A methionine lay at the centre of the site, on a helix where greasy side chains alternated with charged ones, next to a short strand able to pair with a binder's backbone. The site belonged to a bacterial type II toxin-antitoxin mRNA interferase toxin of the RelE/StbE family, and the binder was a nanobody. All structures and binding outcomes were predicted, and none came from experiment.

Target sequence: MIIHVHRRFKKRYVKLSPFLREKIDRVIMLFEQTPFAPSLCNHALVGALKDKRAISVTSDIRIIYEMEGEHAVVLFLDVGRHGQVYK

Starting nanobody: QVQLVESGGGLVQAGGSLRLSCAASGRTSSFGPDGWFRQAQGKEREFVATIGPRRGSTYYTNSVKGRFTISRDDATNTVYLQMNSLKPEDTAIYYCAAMEIILDEDDDHKEVIIYWGQGTQVTVSS

Structure prediction before any mutation:
């Protein structure tokens, strides 16, 4: 799996607390090995985010991503609160 | 290229202790967290513990809190997992992981690279 990071993801990531950034890092480590691990709650999105997917960092914090070739290449698009990243 | 070499696994009786070591070589100055994951037979790989790069903040999965301690020696680039009060449920292949994160605000190229060790077997007999 090759993981790239979109500029929007980076901008939001650096504004999050150190605690949340460390939790995101753990989620990324797990995702790289096991993208469908149950704790990630990985699911496809609909509507304006058609063809994107989400994984859970906390009950409220999500990562939005897209993939090519069955997770051969992944782009992390956005991270943040559920209500913010689904707009 | 980062290489991770794990050691310290083995067979131990329940209630016993083991110390896992993970020596990293080829590591650049771009540091993310280091961590330990495990995979029991027939189960998915699960998170065990991580240690953060800047503050050395530690985090543990609930089932190991109070029993396991992650630490890092920056002088030797070695990460340790001290495992005390071991239970049969802790039986798994333990993998060390190192993350390199290139999240520089001024850098247009952003990648996350995760390096894995080959794993070391920990077996806890009842």
């Amino acid at each position: 799996m090759i993981i790239h990071v979109h500029r929007r993801f980076k901008k939001r990531y650096v504004k999050l607390s150190p605690f949340l950034r460390e939790k995101i890092d753990r989620v990324i480590m797990l995702f790289e090995q096991t993208p469908f691990a149950p704790s990630l709650c990985n699911h496809a999105l609909v509507g304006a985010l058609k063809d994107k997917r989400a994984i859970s960092v906390t009950s409220d914090i999500r990562i939005i991503y897209e993939m090519e070739g069955e997770h051969a290449v992944v782009l992390f698009l956005d991270v943040g609160r559920h209500g913010q990243v689904y707009k | 290229q980062v290489q991770l070499v794990e050691s310290g696994g083995g067979l131990v009786q329940a209630g016993g202790s083991l110390r896992l070591s993970c020596a990293a070589s080829g590591r650049t100055s771009s540091f993310g967290p280091d961590g330990w994951f495990r995979q029991a037979q027939g189960k998915e790989r699960e998170f065990v513990a991580t240690i953060g790069p800047r503050r050395g903040s530690t985090y543990y999965t609930n089932s190991v809190k109070g029993r396991f301690t992650i630490s890092r020696d920056d002088a030797t680039n070695t990460v340790y997992l001290q495992m005390n009060s071991l239970k049969p449920e802790d039986t798994a292949i333990y993998y060390c992981a190192a993350m390199e994160i290139i999240l520089d605000e001024d850098d247009d190229h952003k990648e996350v690279i995760i390096y894995w060790g080959q794993g070391t077997q920990v077996t806890v007999s009842s």

Numbering ran sequentially along each chain, without an antibody scheme. Each candidate was built on the template, the best design so far, and compared with it.

The first candidate carried A97Y/D104N/I114V, all in CDR3. A97 had grazed target M29, D104 had no steady contact, and I114 had rested against target M29 and E32. With these edits, predicted binding came out far weaker. No reliable complex emerged, and no single edit could be blamed.

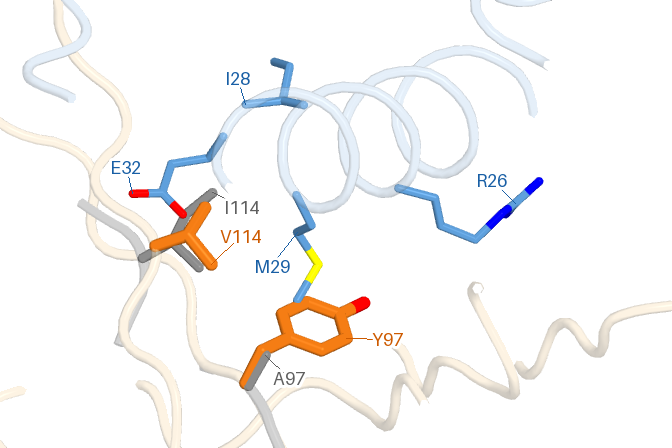
A97Y and I114V overlaid on the earlier pose near target R26, I28, M29 and E32, with old side chains gray, new ones orange and target residues blue. These views use one predicted model apiece and draw its polar contacts as dashes; the text goes by what most predictions agree on, which may be fewer bonds.

V112T changed a CDR3 valine that lay against target I3 and hydrogen-bonded to it, backbone to backbone. The edit was predicted to leave a much poorer binder, with no dependable pose. Threonine has nearly valine's shape, so the likely cost was a hydroxyl in nonpolar surroundings.

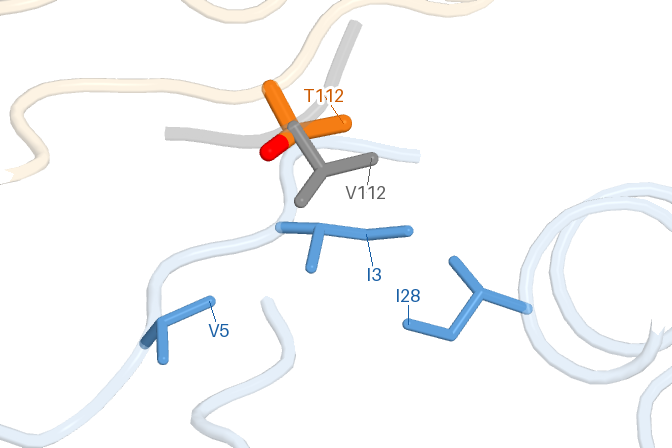
V112T with target I3, V5 and I28.

I114V was then tried alone, shortening the side chain beside target M29 and E32. It was predicted to enhance affinity and entered the template. Valine kept both contacts, while binder P33 reached M29, T50 hydrogen-bonded to target E22, and Y59 moved from target R26 to E22. The smaller residue perhaps let the nanobody settle differently. The earlier loss therefore seemed to involve A97Y or D104N.

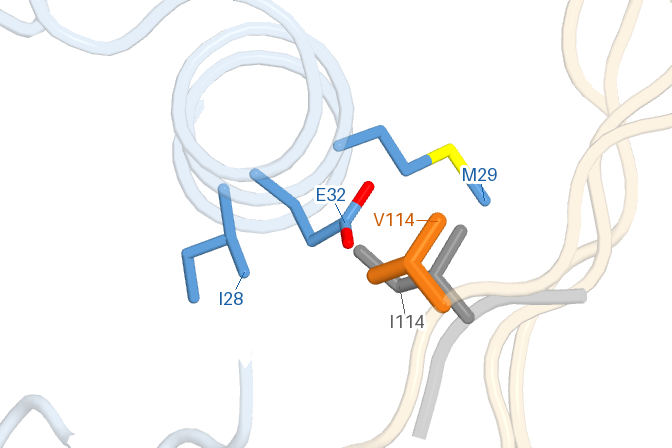
I114V with target I28, M29 and E32.

Y59E replaced a CDR2 tyrosine that touched target F19 and E22. The computed call was that binding went down. The glutamate formed a salt bridge with target R26 but sat near the like-charged E22, which lost its bond to binder T50 and gained one to S57. Repulsion and lost aromatic packing probably outweighed the gains.

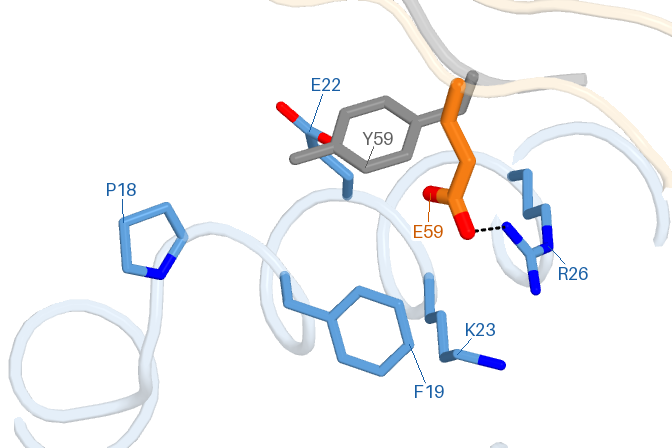
Y59E with target P18, F19, E22, K23 and R26.

H109I altered a CDR3 histidine that only brushed target V5. The modelled verdict for binding was severe impairment, and the nanobody could not be placed with confidence. So faint a contact did not explain the loss, though the loop's shape may have been disturbed.

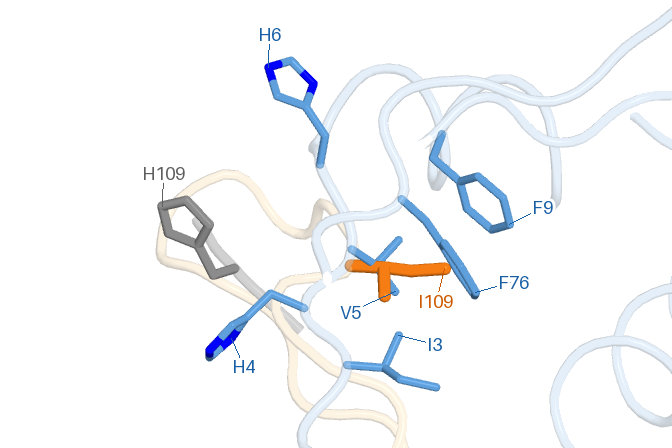
H109I overlaid on the earlier pose near target I3, H4, V5, H6, F9 and F76.

K110N/V112I edited the CDR3 stretch along the target's strand. In the template, K110 skimmed target I3, H4 and V5, and V112 paired with I3. Predicted binding came out stronger, and both edits were kept. N110 made a backbone hydrogen bond with V5 and packed against V5 and K10, while I112 retained the pairing and extended to target V5 and I28. Removing a positive charge near K10 and adding nonpolar bulk were both plausible benefits, but neither was isolated.

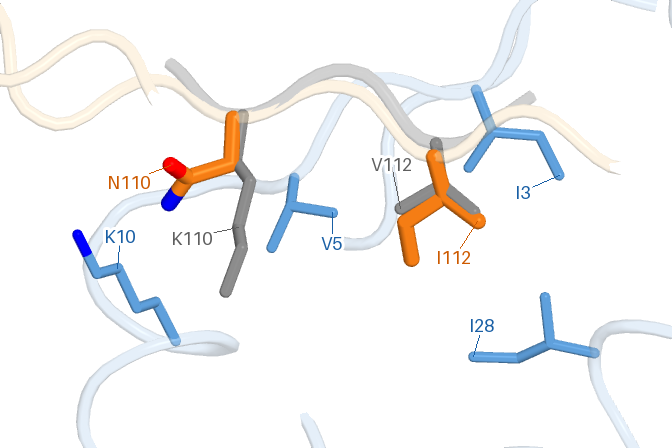
K110N and V112I with target I3, V5, K10 and I28.

P33A changed a CDR1 proline seated on target D25 and M29. It was predicted to leave a far poorer binder. Alanine still touched D25 but no longer M29, and several contacts shifted elsewhere. Either lost packing or the loss of proline's rigidity could have been responsible.

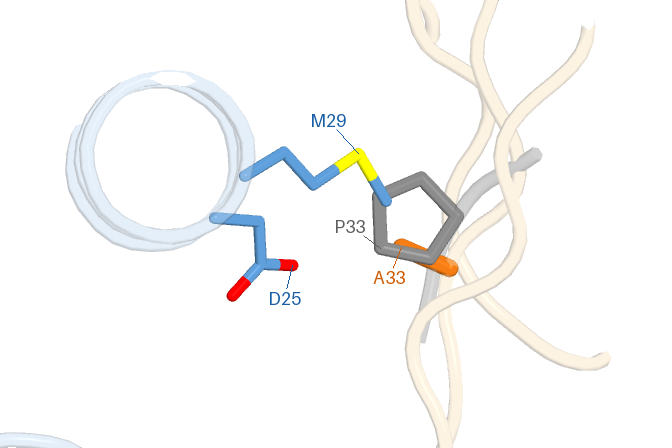
P33A with target D25 and M29.

S57T added a methyl group to a CDR2 serine that had no steady target contact. It was predicted to preserve affinity, and the template stayed as it was. Threonine made no lasting contact either, which fitted the neutral result.

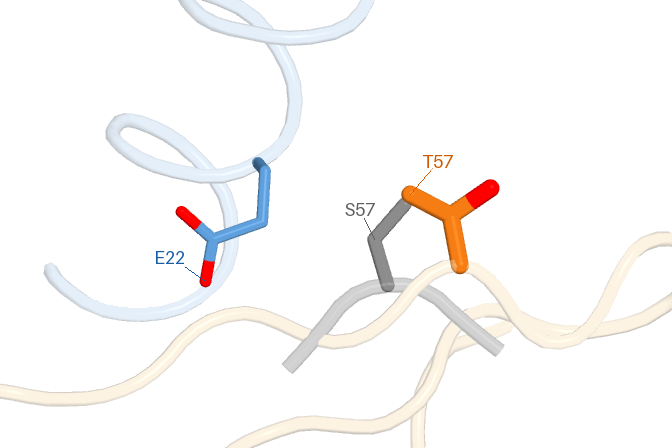
S57T with target E22.

P33L returned to the proline on target D25 and M29. The computed call was that binding went up, and leucine joined the template. It packed against target E22 and D25, while binder S57 hydrogen-bonded to E22 and L103 came to rest on target V5 and Y13. Taken with P33A, this suggested that the position needed nonpolar bulk more than rigidity. Even charged residues offer hydrocarbon stems to pack against.

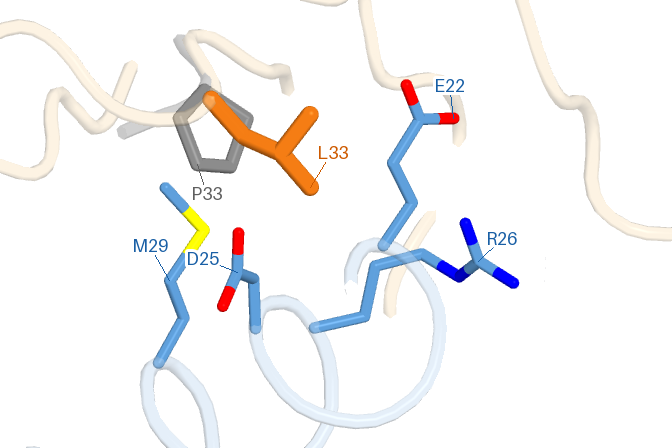
P33L with target E22, D25, R26 and M29.

Y59H/A98V/L103I spanned CDR2 and CDR3. Y59 now lay on target F19 and R26, A98 grazed M29, and L103 covered V5, K10 and Y13. The modelled verdict for binding was impairment. H59 kept only R26, V98 still hardly met M29, and I103 had no steady contact. Binder D104 also lost its backbone bond to K10, and N110 its packing on V5. Reduced packing was the likely cause, though it could not be assigned to one edit.

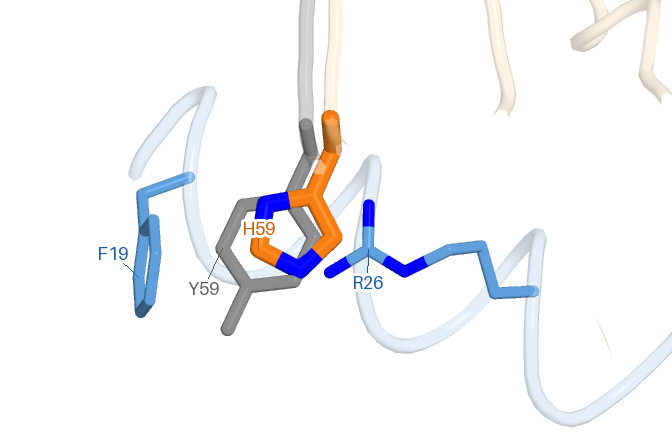
Y59H with target F19 and R26.

G32A changed a CDR1 glycine with no regular target contact. Predicted binding came out about equal, and the edit was not kept. Alanine also stayed clear of the target, and neighbouring L33 lost its contact with target E22 at no evident cost.

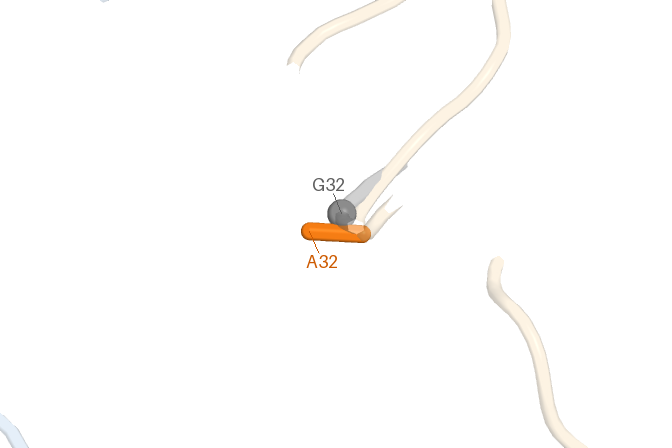
G32A, with no target residue close enough to draw.

M99L/L103F/D104P lay wholly in CDR3. M99 had packed against target D25, I28 and M29, L103 against V5, K10 and Y13, and D104's backbone had bonded to K10. The set was predicted to leave a better binder and became the template. L99 and P104 preserved their predecessors' contacts, F103 added target V14, and binder I101 reached Y13. The ring may have covered this patch more fully and proline may have stiffened the loop, but the three edits shared the credit.

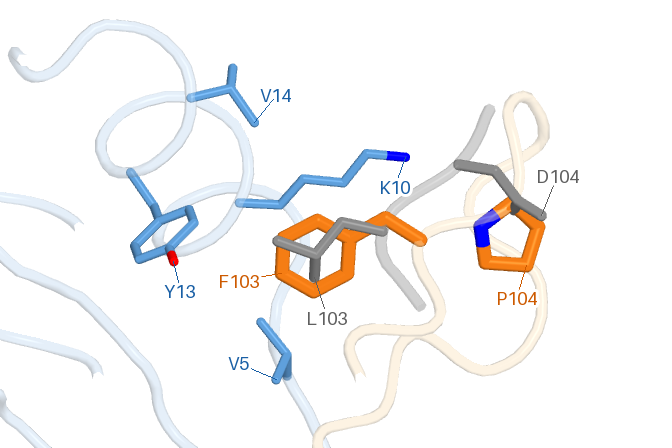
L103F and D104P with target V5, K10, Y13 and V14.

E111I replaced a CDR3 glutamate lying against target H4. It was predicted to leave affinity essentially intact and was not adopted. Isoleucine made the same contact, suggesting that charge mattered little there.

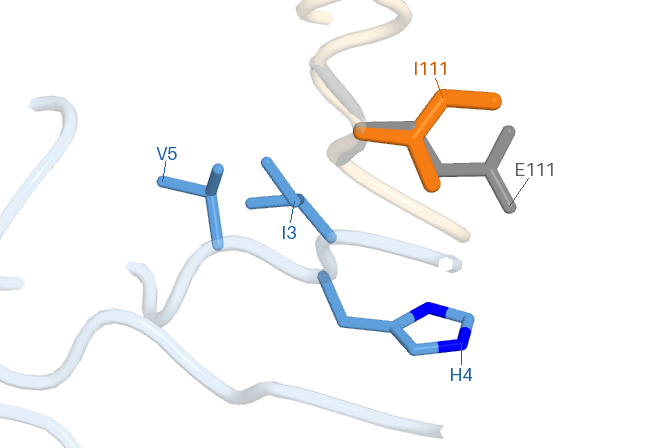
E111I with target I3, H4 and V5.

F103E put an acid in place of the CDR3 ring on target V5, K10, Y13 and V14. The computed call was that binding went sharply down. Glutamate barely reached K10, and binder I101, P104 and D107 lost contacts with target Y13, K10 and R7, respectively. The nearby lysine apparently could not compensate for uncovering a largely hydrophobic patch.

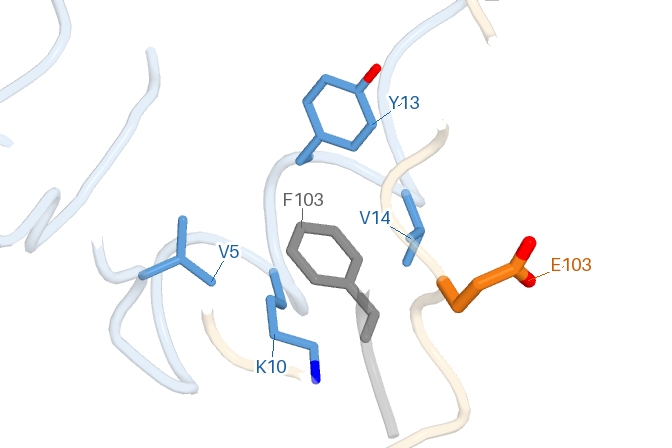
F103E with target V5, K10, Y13 and V14.

F31M changed a CDR1 phenylalanine that only skirted target Y13 and D25. The modelled verdict for binding was improvement, and the edit was carried forward. Methionine made no steady target contact, so the contacts left the gain unexplained.

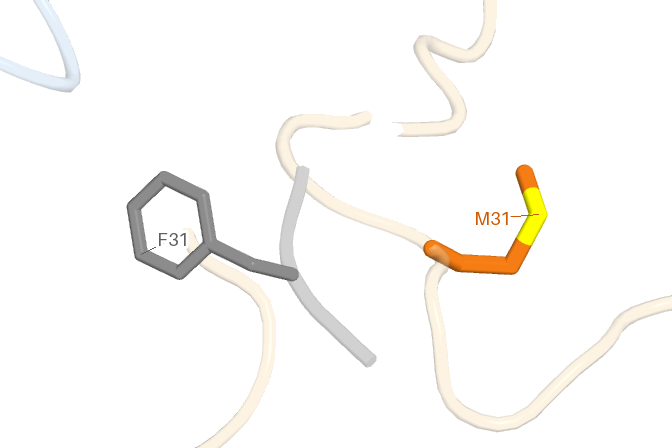
F31M, with the old binder overlaid on the new pose and no target residue close enough to draw.

F103D placed a shorter acid where the ring met target V5, K10, Y13 and V14. Predicted binding came out far weaker, and the template stood. Aspartate only brushed K10. Binder I102, P104 and D106 found new contacts, but L99 lost target I28, I101 lost Y13, and P104 lost its bond to K10. As with glutamate, a charge seemed unable to replace nonpolar packing.

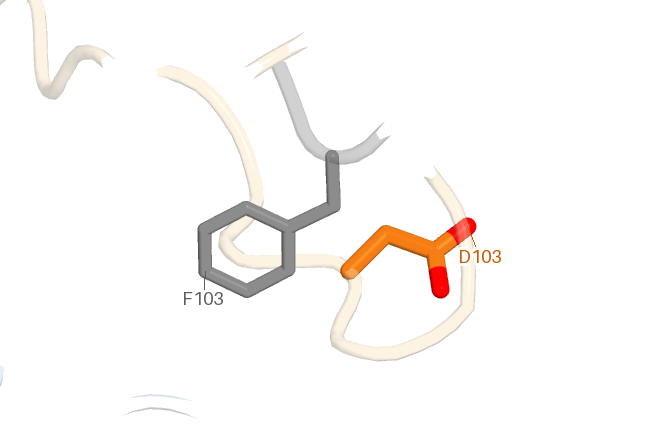
F103D, with the old binder overlaid on the new pose and no target residue close enough to draw.

The best design overall carried F31M/P33L/M99L/L103F/D104P/K110N/V112I/I114V. It had a confidently modelled interface and was predicted to bind far better than the starting nanobody.

Final sequence: QVQLVESGGGLVQAGGSLRLSCAASGRTSSMGLDGWFRQAQGKEREFVATIGPRRGSTYYTNSVKGRFTISRDDATNTVYLQMNSLKPEDTAIYYCAALEIIFPEDDDHNEIIVYWGQGTQVTVSS

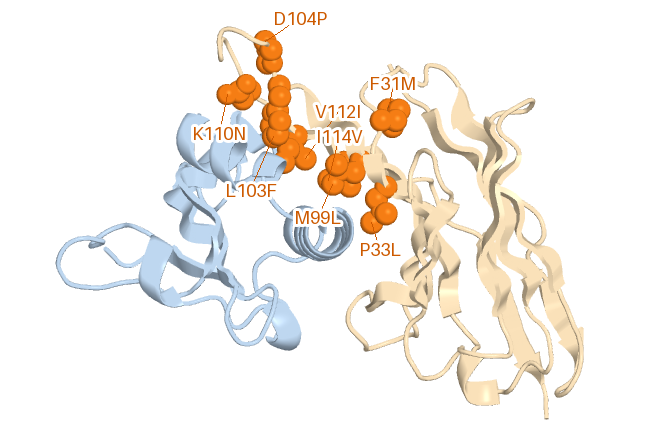
The final complex, with the target pale blue, the binder pale orange and the changed side chains as orange spheres.

The predictions favored a binder that paired its backbone with the target's strand and covered the nonpolar surfaces on either side. Binder N110 and I112 bonded to target V5 and I3, with the isoleucine also packing against I28 and F76. Binder L33, F37, L99 and V114 surrounded target M29, with leucine preferred at 33 and valine at 114. A large hydrophobic residue at binder 103, phenylalanine in the best design, covered target V5, K10, Y13 and V14. At the margins, binder Y59 lay on target R26, while S57, D107 and W116 made polar links to E22, K10 and E32. Binder positions 32, 57 and 111 tolerated the edits tried, and methionine at 31 was favored for unclear reasons. The predictions disfavored acids at binder 59 and 103, a hydroxyl at 112, alanine at 33 and isoleucine at 109.